# Side-chain edits in a minibinder against a PemK/MazF family toxin

The target is a Bacillus toxin of the PemK/MazF family, part of a type II toxin-antitoxin system. Its binding site is a set of strands with exposed hydrophobic side chains, bordered by charged residues and the C-terminal helix.

Target sequence: MSPKPGEIYNAFFQYEDGSGGKYRPVLVMDVDSGLFIAVAIKVTTSKPKEGFTDPIHTSRLPIKDWKAAGLDKESYAQCSTFELFKYVDLKRYRGKLSSDDYEAIYNEYLKYTS

Starting binder, 72 residues: MIVRTEEDLEEIMRKVEGGKELSDEEVESALRYMLSEYGSDPSRVPKKFRKLWDYLKIKFLQYIRSRKREQQ

A model of the two together, with the target as the first chain:
């Protein structure tokens, strides 16, 4: 499996108390094929809150074509925070962003990683 | 140095806290170790290493983008 920028996968996240976990969608933004590591941001169904100035809210952008991207609900990309994933930890391919969604999200993501 | 143990990771942490630069190999091996031991979920990273993890993520991104620019 070779994830590409713009693709959405499920990744496992443990609950804080360690009692188990849940798979959540992540959106791949960068990859290093030599190390088999992907850089991905979280996808959430929580709308950004108006009136807040911190990056958690101001960087949360809509995935306008979420259904075509393989998501079940209206969804948002959390562009201000990224995580590293081994390729093997990216499970079930969900889909791919439209070109317009990818461009908008990637440009926002770059603000927090340059 | 190549990070193979938690003690090695603590040495990397002390280097960063002392203001020393890490080589690309040190960044890569520390990231590989932490991903192998703790996974990709930041809540699984021990609290003592969370600041180090945030630092390494940024350094790694800078590294892969530098390589991509050179390849273009």
């Amino acid at each position: 499996m070779s994830p590409k920028p713009g693709e959405i996968y499920n990744a496992f996240f443990q609950y804080e108390d360690g009692s188990g976990g849940k798979y959540r969608p992540v959106l791949v933004m960068d990859v290093d094929s030599g190390l088999f590591i992907a850089v991905a941001i979280k996808v959430t169904t929580s709308k950004p809150k108006e009136g807040f100035t911190d990056p958690i809210h101001t960087s949360r952008l809509p995935i306008k074509d979420w259904k075509a991207a393989g998501l079940d609900k209206e969804s948002y990309a959390q562009c201000s925070t990224f995580e590293l994933f081994k390729y093997v930890d990216l499970k079930r391919y969900r889909g791919k962003l439209s070109s317009d969604d990818y461009e908008a999200i990637y440009n926002e993501y770059l603000k927090y990683t340059s | 140095m190549i990070v193979r143990t938690e003690e090695d990771l603590e040495e990397i942490m002390r280097k960063v806290e002392g203001g020393k630069e890490l080589s690309d190999e040190e960044v890569e091996s520390a990231l590989r170790y932490m991903l192998s031991e703790y996974g990709s979920d930041p809540s699984r990273v021990p609290k003592k290493f969370r600041k180090l993890w945030d630092y390494l993520k940024i350094k790694f991104l800078q590294y892969i983008r530098s390589r991509k620019r050179e390849q273009q």

The binder's second and third helices, with the loop between them, cover target I37, V39, F82 and L84 and reach the acidic D30, D32, E83 and D89. All structures and effects on binding described here come from computational prediction, not from experiment. Each step makes one edit to the incumbent, the best design so far.

## Step 1: E to R at position 28

This edit improves predicted affinity over the starting design. Both side chains rest against target L35 from helix 2, but arginine also forms a salt bridge with target D32. Replacing a negative charge with a positive one beside that acid plausibly explains the gain. R28 is carried forward.

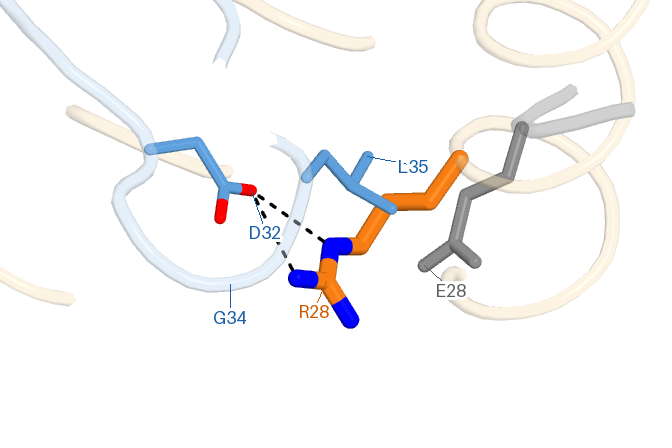
E to R at position 28, with the old side chain in gray, the new one in orange, and target D32, G34 and L35 in blue. Only one of the repeated predictions is pictured each time, with dashes for its possible hydrogen bonds; a bond that most other predictions lack is treated as absent in the text.

## Step 2: F to R at position 60

With arginine here, the modelled interaction is about as strong as before. Binder F60, in helix 3, lies against target D32, I37 and L84. Arginine instead touches target L35 and pairs with D32, while binder R28 loses its own bridge to that acid. The exchanges may cancel out, and F60 stays.

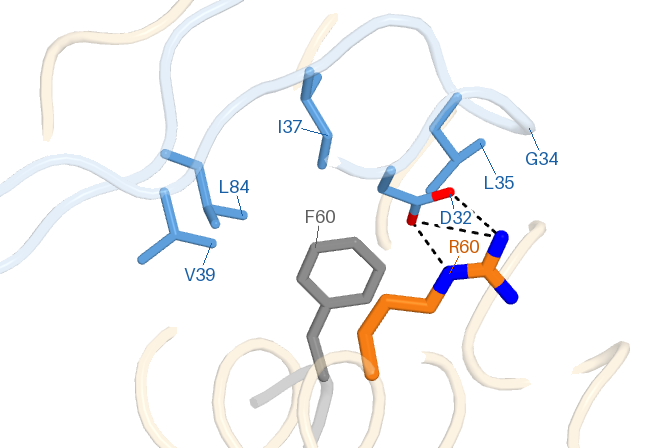
F to R at position 60, near target D32, L35, I37 and L84.

## Step 3: S to D at position 36

This variant is predicted to bind about as strongly as the incumbent. Serine, in helix 2, only grazes target K86, whereas aspartate forms a salt bridge with it. The pairing may just repay the cost of taking both charges away from water. S36 is retained.

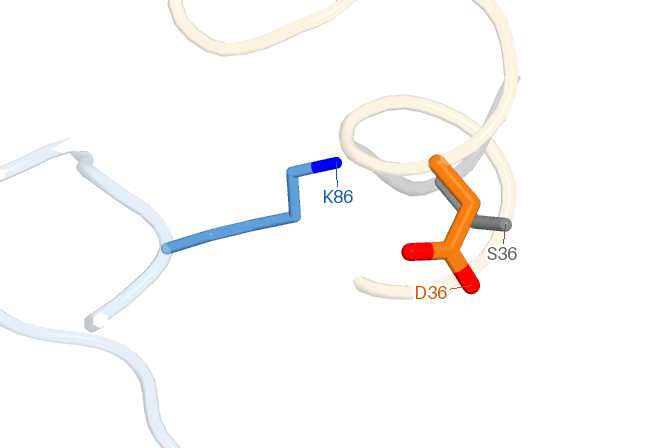
S to D at position 36, beside target K86.

## Step 4: R to K at position 32

Computed affinity worsens. Binder R32, in helix 2, leans on target L35, which lysine hardly reaches. Since the charge is unchanged, arginine's length and flat end group probably matter here. R32 stays.

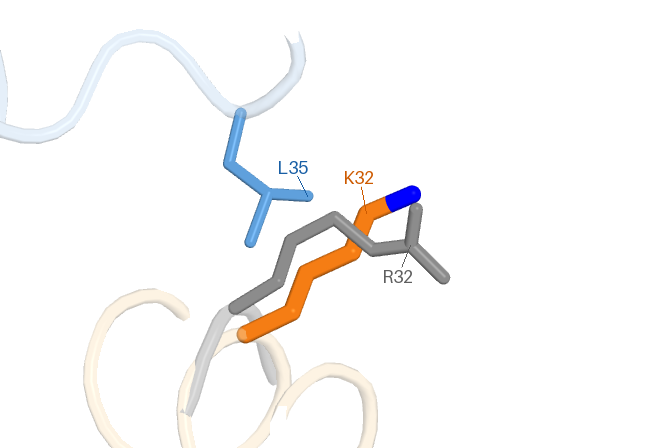
R to K at position 32, beside target L35.

## Step 5: L to I at position 35

The prediction is a decline from the incumbent. The binder's own L35, in helix 2, meets target I37, L84 and K86; isoleucine keeps only I37 and K86. Branching next to the backbone may fit this spot less well, and leucine remains.

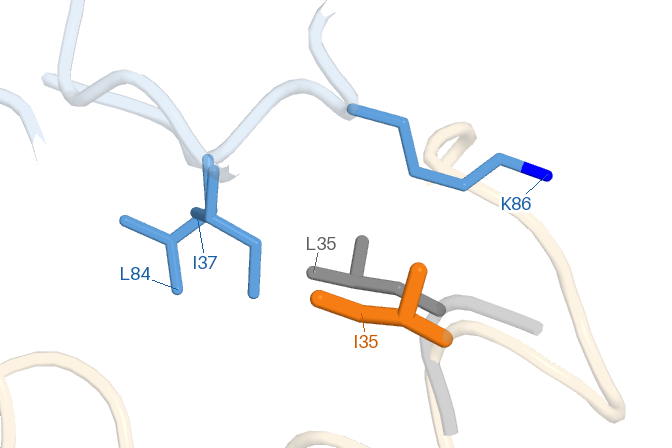
L to I at position 35, with target I37, L84 and K86.

## Step 6: R to Y at position 28

Tyrosine undermines the modelled interaction. It preserves the contact with target L35 but gives up the salt bridge to D32, and binder S40 loses its hydrogen bond to target D89. As in step 1, positive charge appears useful at position 28, so arginine is kept.

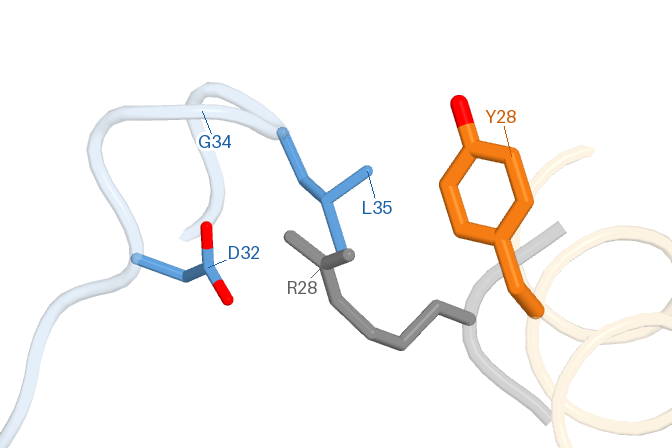
R to Y at position 28, near target D32, G34 and L35.

## Step 7: L to W at position 35

This binder is expected to bind far more weakly than the incumbent. Tryptophan touches target I37, L84 and K86 just as leucine does, but binder R28 loses its hold on target D32 and L35. The bulky ring may displace helix 2. The edit is dropped.

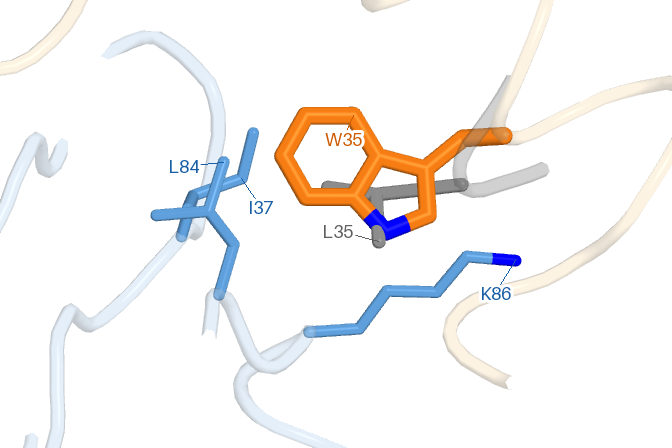
L to W at position 35, with target I37, L84 and K86.

## Step 8: S to E at position 40

Predicted affinity falls. From the loop, binder S40 hydrogen-bonds to target D89 and the backbone of K86. Glutamate trades these for a bond to target Y23 and puts its negative charge near D89. The lost bonds and the repulsion are likely causes, and serine stays.

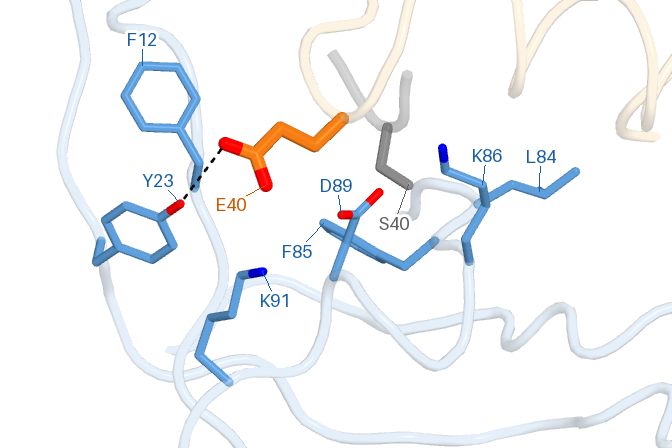
S to E at position 40, among target Y23, F85, K86 and D89.

## Step 9: P to L at position 42

Computed affinity declines from the incumbent's. Leucine keeps proline's contact with target E83 and adds a backbone hydrogen bond to target Q14. However, binder S40 loses its bond to target K86, and binder D41 leaves target F12. Proline, which is retained, may hold the loop in a useful shape.

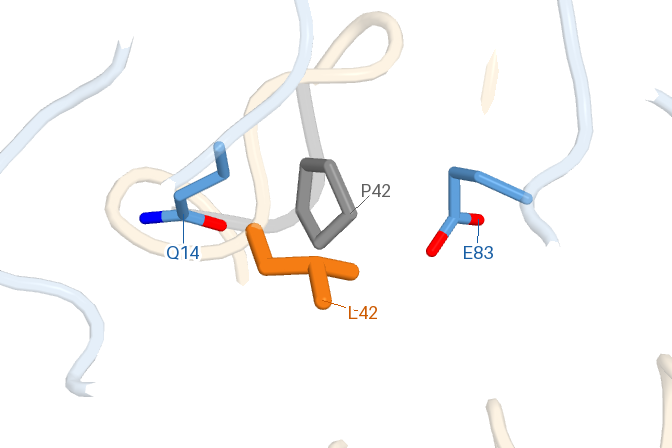
P to L at position 42, near target Q14 and E83.

## Step 10: L to P at position 61

Proline greatly reinforces the predicted interaction. Leucine, in helix 3, contacts target V39, F82 and T113; proline keeps V39 and T113. Meanwhile, binder K57, F60 and I64 gain contacts with target F82, L35 and V31, respectively.

Proline usually disrupts helices because it lacks a backbone amide hydrogen. Here its compact ring, or a bend it introduces, may let the helix settle closer. P61 joins R28 in the incumbent.

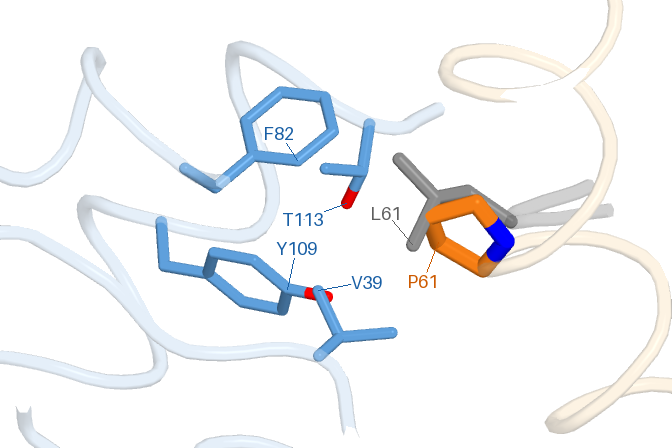
L to P at position 61, with target V39, F82, Y109 and T113.

## Step 11: L to A at position 35

The variant is modelled to bind more weakly than the incumbent. Binder L35 now contacts target I37 and K86, and alanine reaches only K86. A methyl group is probably too small to cover the hydrophobic I37. Leucine stays.

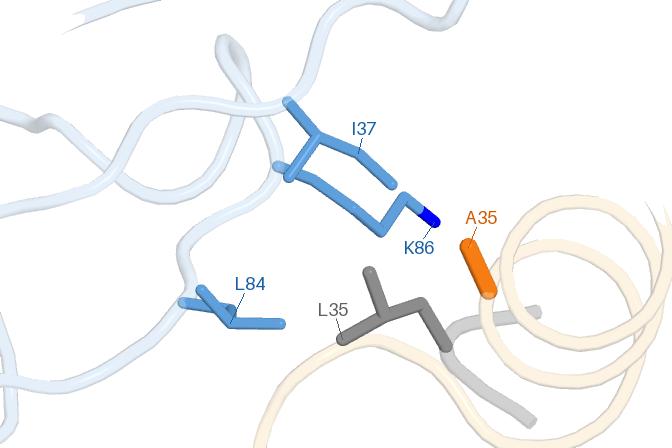
L to A at position 35, with target I37, L84 and K86.

## Step 12: L to Q at position 35

Predicted affinity drops sharply. Glutamine still touches target I37 and K86, and even adds a backbone hydrogen bond to K86. The likely cost is a polar amide against a nonpolar surface, so similar contacts need not mean similar chemistry. The edit is dropped.

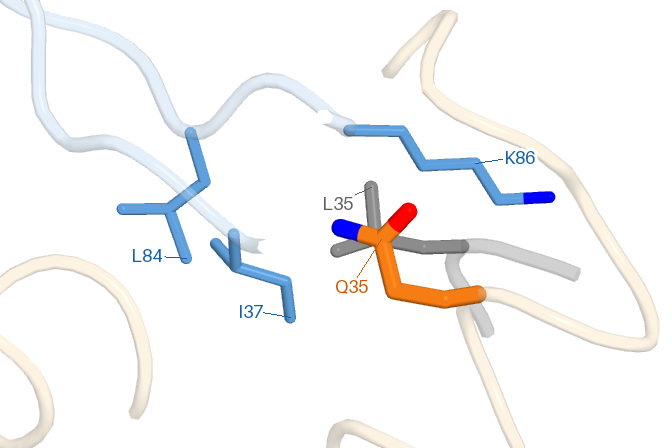
L to Q at position 35, with target I37, L84 and K86.

## Step 13: L to V at position 31

The prediction is an improvement over the incumbent. Either residue meets target L84 from helix 2. Elsewhere, binder R65 replaces binder K68 as the salt-bridge partner of target D30, and binder K57 leaves target F82. These contacts do not clearly explain the gain. Valine is carried forward with R28 and P61.

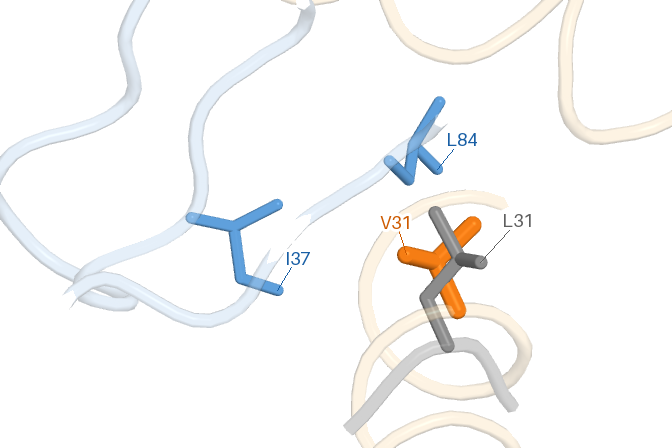
L to V at position 31, beside target I37 and L84.

## Step 14: P to Q at position 61

Glutamine weakens the computed interaction. It hydrogen-bonds to target D30 and Y109 and lies against F82, Y109 and T113, but loses proline's contact with V39. A compact nonpolar residue seems to be worth more here than added polar bonds. P61 remains.

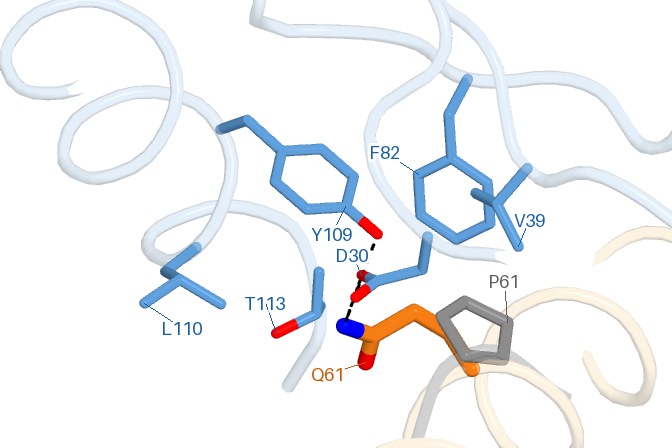
P to Q at position 61, among target D30, V39, F82, Y109 and T113.

## Step 15: K to L at position 57

This binder is predicted to roughly match the incumbent. Lysine, in helix 3, contacts target E83 and L84 and forms a salt bridge with E83. Leucine loses the bridge but touches both residues and adds F82, so hydrophobic contact may compensate. K57 is kept.

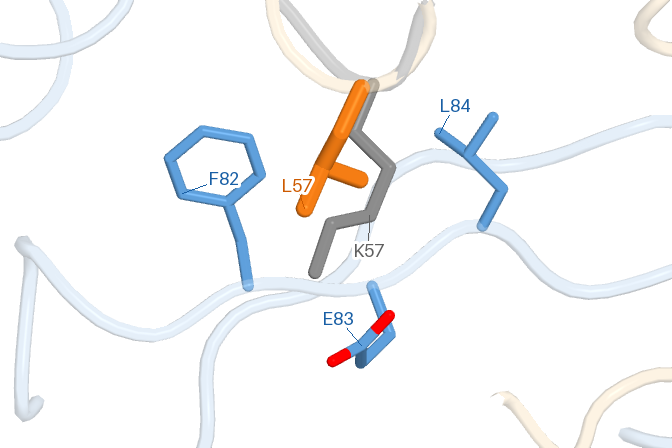
K to L at position 57, with target F82, E83 and L84.

## Step 16: W to R at position 53

Modelled affinity is essentially maintained. Tryptophan, in helix 3, hydrogen-bonds to target E83 and covers L84. Arginine forms a salt bridge with E83 but leaves L84, apparently an even trade. W53 stays.

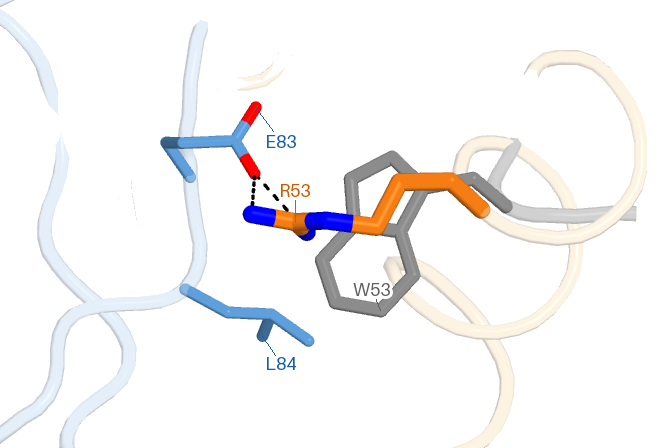
W to R at position 53, beside target E83 and L84.

## Step 17: S to A at position 43

Predicted affinity shows no real departure from the incumbent's. Both residues merely brush target Q14 from the loop, which suggests that the hydroxyl contributes little. S43 is retained.

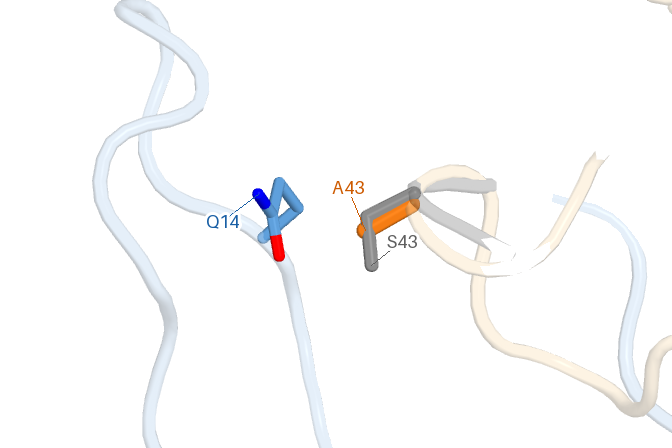
S to A at position 43, beside target Q14.

## Step 18: S to R at position 40

Arginine severely undermines the modelled interaction. It lies against target L84 and F85, without serine's hydrogen bonds to K86 and D89. Binder D41 and P42 also lose contact with target F12 and E83. Long side chains of either charge fare worse here, suggesting that size matters. Serine stays.

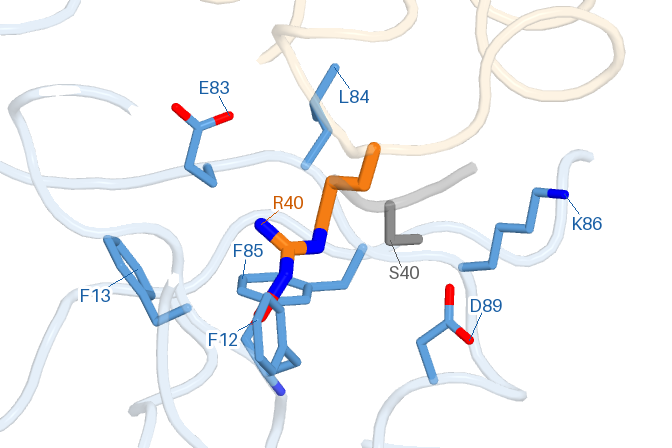
S to R at position 40, among target L84, F85, K86 and D89.

## The resulting design

The best design combines E to R at position 28, L to V at position 31 and L to P at position 61. It is predicted to bind far better than the start, and its interface is modelled with confidence.

Final sequence: MIVRTEEDLEEIMRKVEGGKELSDEEVRSAVRYMLSEYGSDPSRVPKKFRKLWDYLKIKFPQYIRSRKREQQ

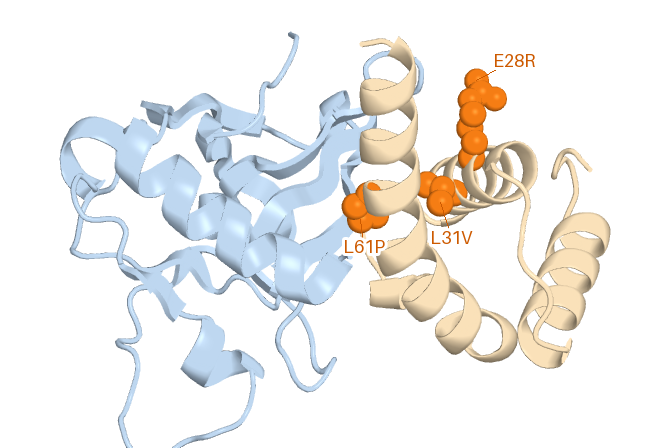
The whole final complex, with the target in pale blue, the binder in pale orange and the side chains that differ from the start as orange spheres.

## What this target wants from a binder

Over the hydrophobic strands, the predictions favor closely fitting nonpolar side chains: leucine at binder position 35 against target I37, valine at 31 against target L84, and proline at 61 against target V39 and T113. In the binder's loop, they favor serine at 40, bonded to target K86 and D89, and proline at 42.

Arginine is preferred at binder positions 28 and 32, both against target L35, although the bridge from R28 to target D32 is absent from the final model. Binder Q62, I64 and R65 also contact the target but are untested. Binder positions 36, 43, 53, 57 and 60 each tolerate the one alternative tried.

The predictions argue against resizing, rebranching or adding polarity to the binder's L35, against long charged residues at 40, and against glutamine in place of P61. An extra hydrogen bond or salt bridge does not by itself ensure better predicted binding.